User: What surface of the DUF1508 domain-containing protein does this nanobody cover?

Target: MTDKSKWFVYKLENGHEFGCFRIKPYNSPACAAALRDLAVKKAIFKMSEFKFAQEYMKVIAKHVIQDWENVVFITSAGEMKGETPYSLENAYQLLMHSDPDMNLSGWIVEKAKSIT

Starting nanobody: EVQLVESGGGLVQPGGSLRLSCAASGFTFSSYAMYWVRQAPGKGLEWVATIKSDGNTKYYVDSVKGRFTISRDNAKKSLYLQMNSLRAEDTAVYYCARGTPEGYGPNPNITILVYRGQGTLVTVSS

Expert: It covers the target's Val72 to Thr75 strand, the nearby Phe18, and a helix and loop running from Tyr92 to Met102. The nanobody's CDR3 pairs with that strand through backbone hydrogen bonds and lies around target His97. Numbering is sequential along each chain, with no antibody scheme. Every structure, gain and loss here is computed rather than measured.

User: What does Gly105Ser/Ile112Leu do to the nanobody?

Expert: In CDR3, Gly105 grazes target Met96 and His97, while Ile112 sits against target Phe18, Phe73, Leu94 and His97. Computed binding goes down relative to the starting design, which remains the reference. The mutant cannot be placed reliably, so either substitution could be responsible.

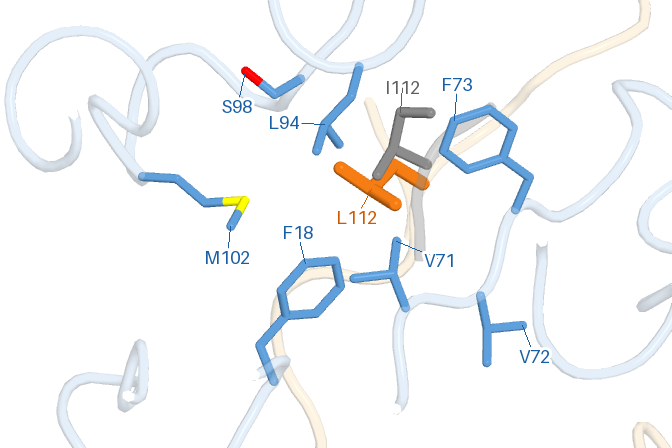
Ile112Leu near target Phe18, Phe73 and Leu94, with the old side chain gray, the new one orange and target residues blue. Only one of the repeated predictions is pictured each time, with dashes for its possible hydrogen bonds; the discussion ignores those that don't recur across predictions.

User: And Tyr104Gly/Gly105Ser?

Expert: Binder Tyr104, next to that glycine, rests on target His97 and Pro100. The pair ranks lower, and its contacts are uncertain. Both mutants so far share Gly105Ser, so the loop may need glycine's backbone freedom there, though neither isolates it.

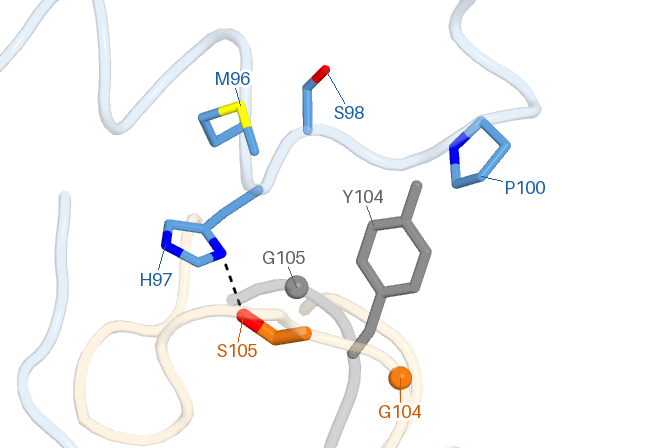
Tyr104Gly/Gly105Ser beside target Met96, His97 and Pro100.

User: What about Asn107Arg?

Expert: Asn107 in CDR3 makes a backbone hydrogen bond to target His97. Arginine is predicted to destabilize the complex. No dependable structure emerges, but a long, charged side chain may disturb the turn that presents this backbone.

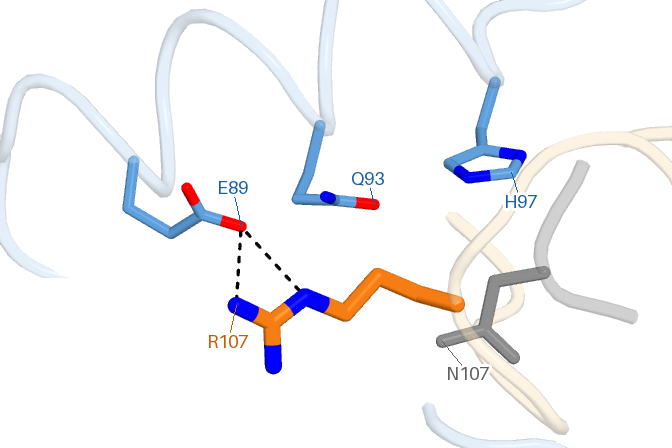
Asn107Arg near target Glu89, Gln93 and His97.

User: How does Tyr32Lys/Asn107Ser fare?

Expert: It changes the same asparagine along with CDR1's Tyr32, which has no consistent target contact. The combination is predicted to be harmful. With the binding mode unresolved, contacts cannot explain why.

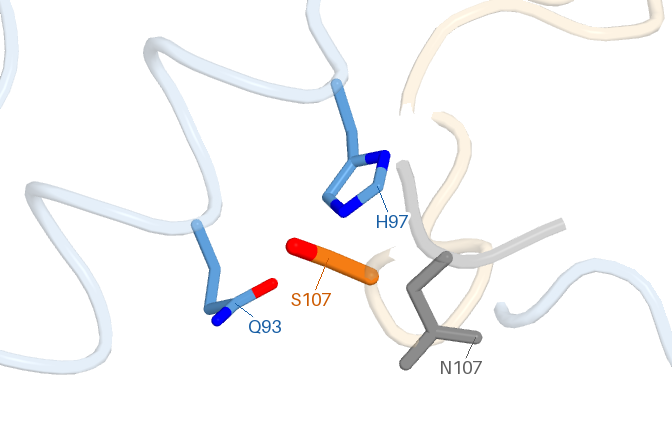
Asn107Ser beside target Gln93 and His97.

User: What happens with Tyr104Trp/Val114Thr?

Expert: Tyr104 lies on target His97 and Pro100, and Val114, late in CDR3, touches target Phe18 and Met102. Computed binding goes up, and this mutant becomes the reference.

Trp104 keeps the ring's contacts and adds hydrogen bonds to the backbone of target His97 and Ser98. Thr114 meets target Asp99 and Met102, and binder Pro101 now reaches target Pro100. Threonine keeps valine's branched shape while its hydroxyl may suit the aspartate, but either substitution could supply the gain.

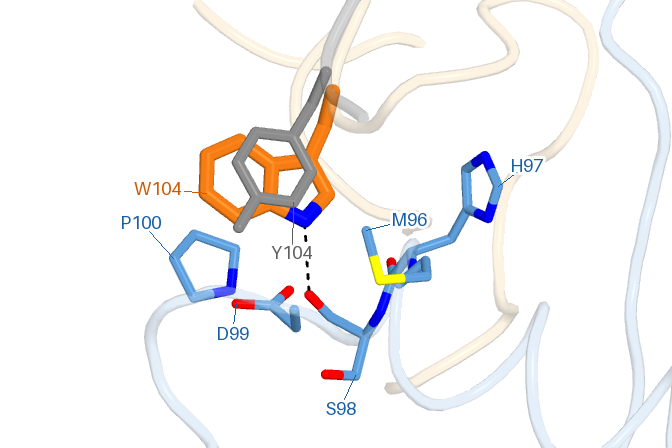
Tyr104Trp near target His97, Ser98 and Pro100.

User: And Asn109Arg/Ile110Ala?

Expert: In CDR3, Asn109 hydrogen-bonds to target Ser76, including backbone to backbone, and Ile110 leans on target Gln93 and His97. The mutant ranks far lower and has no trustworthy placement. It may lose both an anchor at the strand's end and nonpolar cover for the helix.

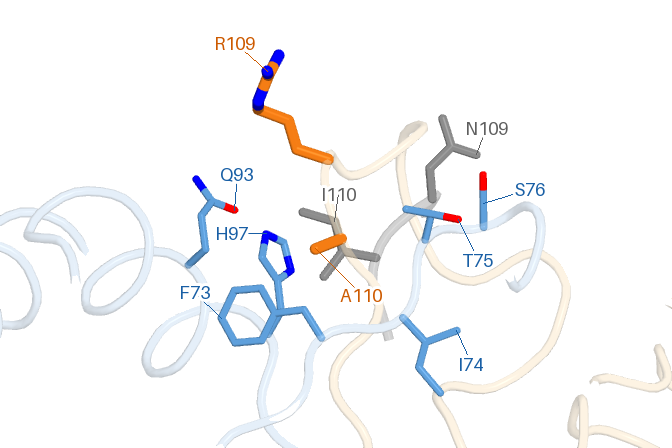
Asn109Arg/Ile110Ala near target Phe73, Ser76, Gln93 and His97.

User: What does Trp104Ser do?

Expert: It removes the binder ring that contacts target His97 and Pro100 and bonds to the neighboring backbone. This is predicted to stabilize the complex, so the reference now carries Ser104 with Thr114.

Serine only brushes target Met96, His97 and Ser98. Elsewhere, however, binder Val2 meets target Asp101, and binder Tyr115 gains hydrogen bonds to target Glu13 and the Asp101 backbone. Losing the bulky ring may let the nanobody settle into contacts that outweigh the local loss.

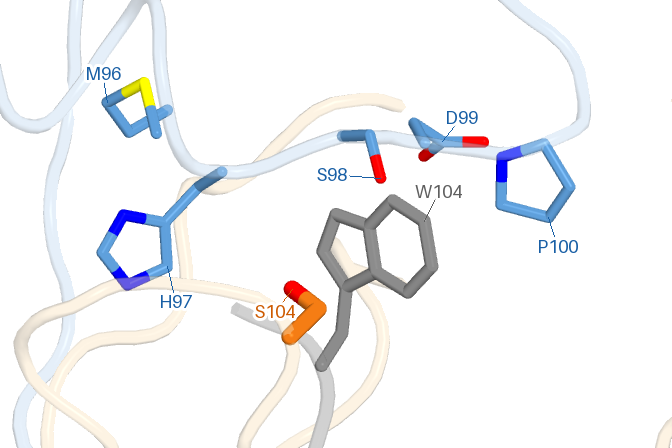
Trp104Ser beside target His97, Ser98 and Pro100.

User: How about Ser104Tyr/Pro106Tyr?

Expert: Binder Ser104 makes only those light contacts, whereas Pro106 sits against target Met96 and His97. Computed binding goes down sharply, leaving no credible arrangement. Two large rings may crowd the turn, or proline's rigidity may be missed.

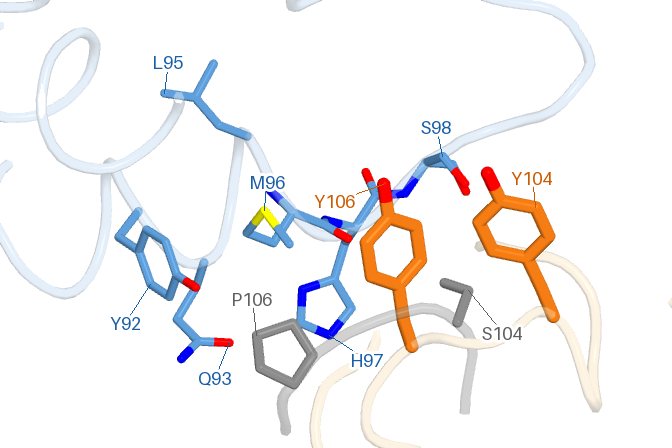
Ser104Tyr/Pro106Tyr laid onto the earlier design's pose, near target Tyr92, Met96 and His97.

User: And Asn107Ser/Tyr115Trp?

Expert: Binder Asn107 bonds to target His97. Tyr115, at the end of CDR3, touches target Leu12 and Met102 besides bonding to Glu13 and Asp101. The pair is predicted to be very harmful. Its contacts are unknown, but tryptophan is larger and lacks tyrosine's hydroxyl, and Asn107Ser also appears in an earlier unfavorable mutant.

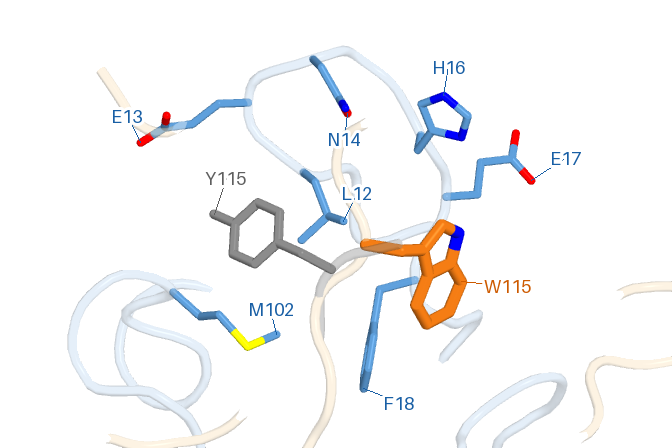
Tyr115Trp near target Leu12, Glu13 and Met102.

User: What about Thr100His?

Expert: Thr100 in CDR3 lies along target His97, Ser98 and Asp99. This substitution alone is predicted to destabilize the complex greatly. The mutant's position is uncertain; a plausible reason is that an imidazole ring cannot fit where the compact threonine does.

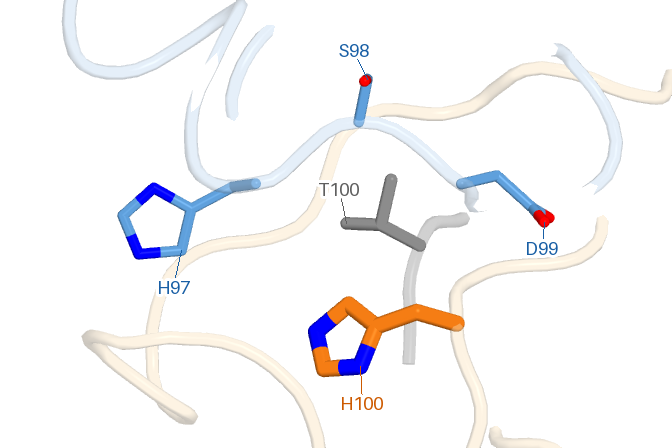
Thr100His beside target His97, Ser98 and Asp99.

User: How does Phe27Leu/Asn107Phe compare?

Expert: Phe27 in CDR1 just reaches target Asp101, and binder Asn107 supplies the backbone bond to target His97. The mutant ranks far lower, without a reliable docking geometry. Every replacement of Asn107 so far accompanies a loss, suggesting that its side chain helps shape the loop.

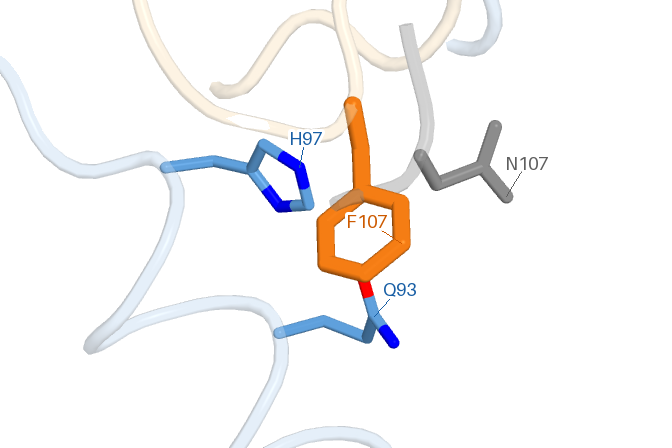
Asn107Phe near target Gln93 and His97.

User: And Ile112Tyr/Tyr115Met?

Expert: Binder Ile112 occupies the patch around target Phe18, Phe73 and Leu94, while Tyr115 bonds to target Glu13 and Asp101. Computed binding goes down steeply. New contacts cannot be assigned, but tyrosine may overfill the nonpolar patch, and methionine cannot reproduce a hydroxyl's hydrogen bonds.

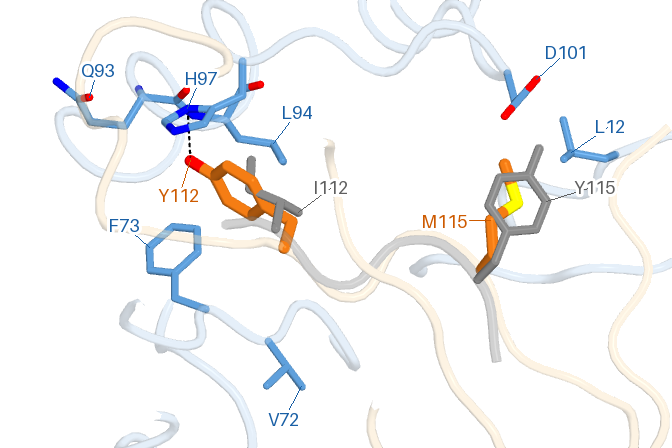
Ile112Tyr/Tyr115Met near target Leu12, Phe73, Leu94 and Asp101.

User: What does Pro106Gly do?

Expert: It removes the binder ring resting on target Met96 and His97, and is predicted to be very harmful. No clear binding mode remains. Glycine probably costs both contact surface and the stiffness that holds this turn.

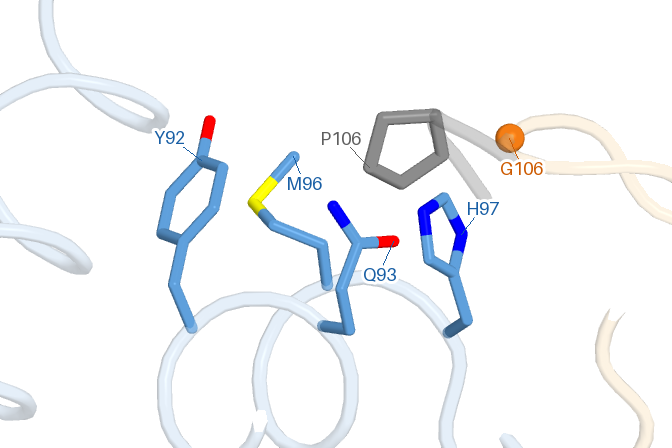
Pro106Gly beside target Tyr92, Met96 and His97.

User: How about Gly99Arg/Gly105Phe?

Expert: Both CDR3 glycines skim the target, Gly99 at Asp99 and Gly105 at Met96 and His97. The pair is predicted to destabilize the complex severely. The structure is too uncertain to show why, though these positions may lack room for large side chains or need glycine's backbone angles.

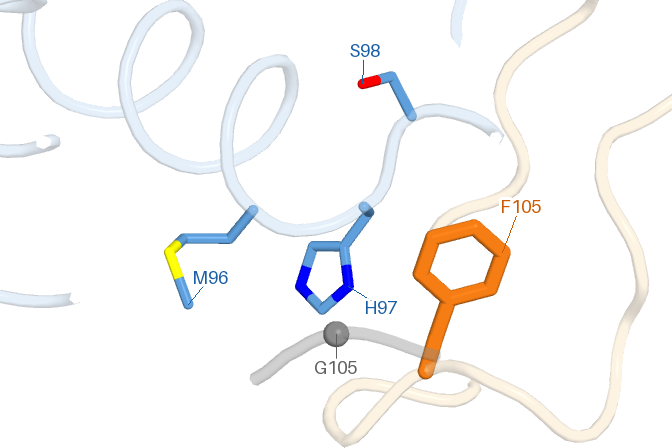
Gly105Phe near target Met96, His97 and Ser98.

User: And Pro101His/Ser104Tyr?

Expert: Binder Pro101 rests on target Pro100, and Ser104 lightly touches the stretch around target His97. The mutant ranks far lower.

His101 makes a backbone hydrogen bond to target Asp99, and Tyr104 covers target His97, Ser98 and Pro100. But target Asp101 loses its contact with binder Val2 and its salt bridge with binder Arg98, and binder Ile110 leaves target Phe73. The local gains seem to come at the expense of the wider fit.

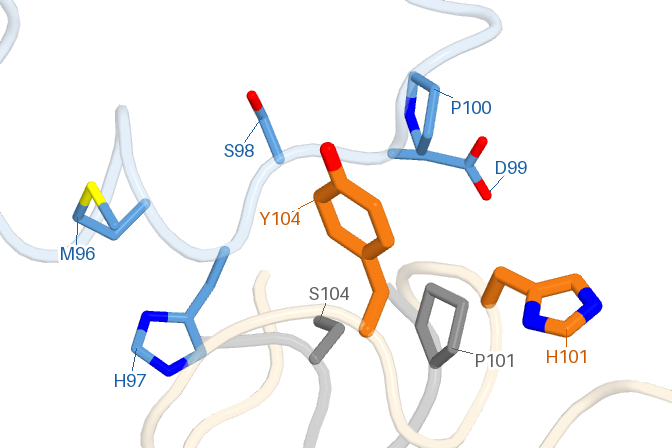
Pro101His/Ser104Tyr near target His97, Asp99 and Pro100.

User: What happens with Tyr59Arg/Ile112Val?

Expert: Tyr59 in CDR2 grazes target Ser76 and Ala77, and binder Ile112 contacts target Phe18, Phe73, Leu94 and His97. The pair is predicted to be helpful and becomes the reference.

Arg59 hydrogen-bonds to the backbone of target Ser76, and Val112 keeps all of isoleucine's partners. Arginine's reach may add an anchor, while valine retains a branched, nonpolar shape with less bulk. Their contributions cannot be separated.

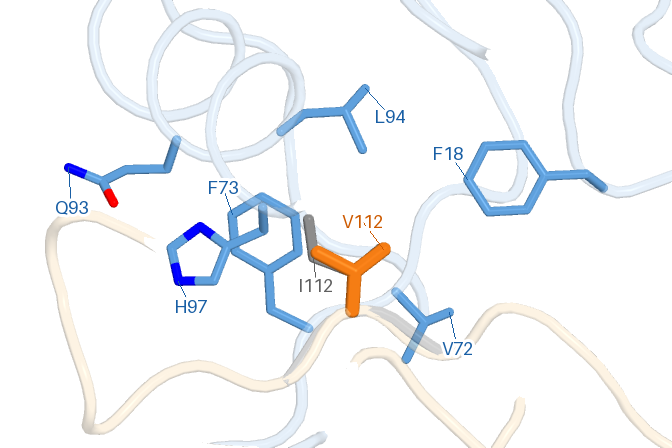
Ile112Val against target Phe18, Phe73, Leu94 and His97.

User: Which design is best overall?

Expert: The one carrying Tyr59Arg/Tyr104Ser/Ile112Val/Val114Thr. It ranks far higher than the start, and its interface is predicted with confidence.

Final nanobody: EVQLVESGGGLVQPGGSLRLSCAASGFTFSSYAMYWVRQAPGKGLEWVATIKSDGNTKRYVDSVKGRFTISRDNAKKSLYLQMNSLRAEDTAVYYCARGTPEGSGPNPNITVLTYRGQGTLVTVSS

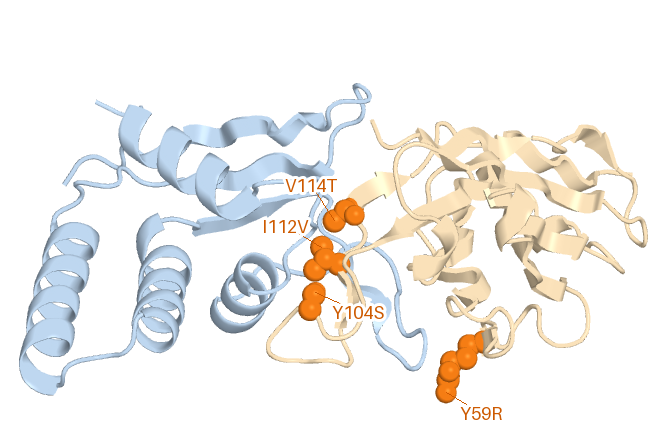
The whole final complex, with the target pale blue, the binder pale orange and side chains that differ from the start as orange spheres.

User: What does this target want from a binder?

Expert: The predictions favor a CDR3 whose Asn109, Thr111 and Leu113 pair backbones with target Ser76, Ile74 and Val72, while binder Tyr35 and Trp47 cover target Ile74. Branched, nonpolar side chains at binder positions 110 and 112 suit the patch around target Phe73.

Around target His97, they favor keeping binder Thr100, Pro106 and Asn107, each supported by a single substitution, and probably Gly105. At binder position 104, serine is preferred to tryptophan. Target Asp99 and Asp101 take charged or polar partners in binder Arg98, Thr114 and Tyr115, and binder Arg59 offers a hydrogen bond to target Ser76, although none of these is tested alone.

The predictions argue against loosening the CDR3 turn, adding bulk at binder position 100 or, less certainly, at 99, 105 and 112, and gaining local contacts at the cost of those across the rest of the interface.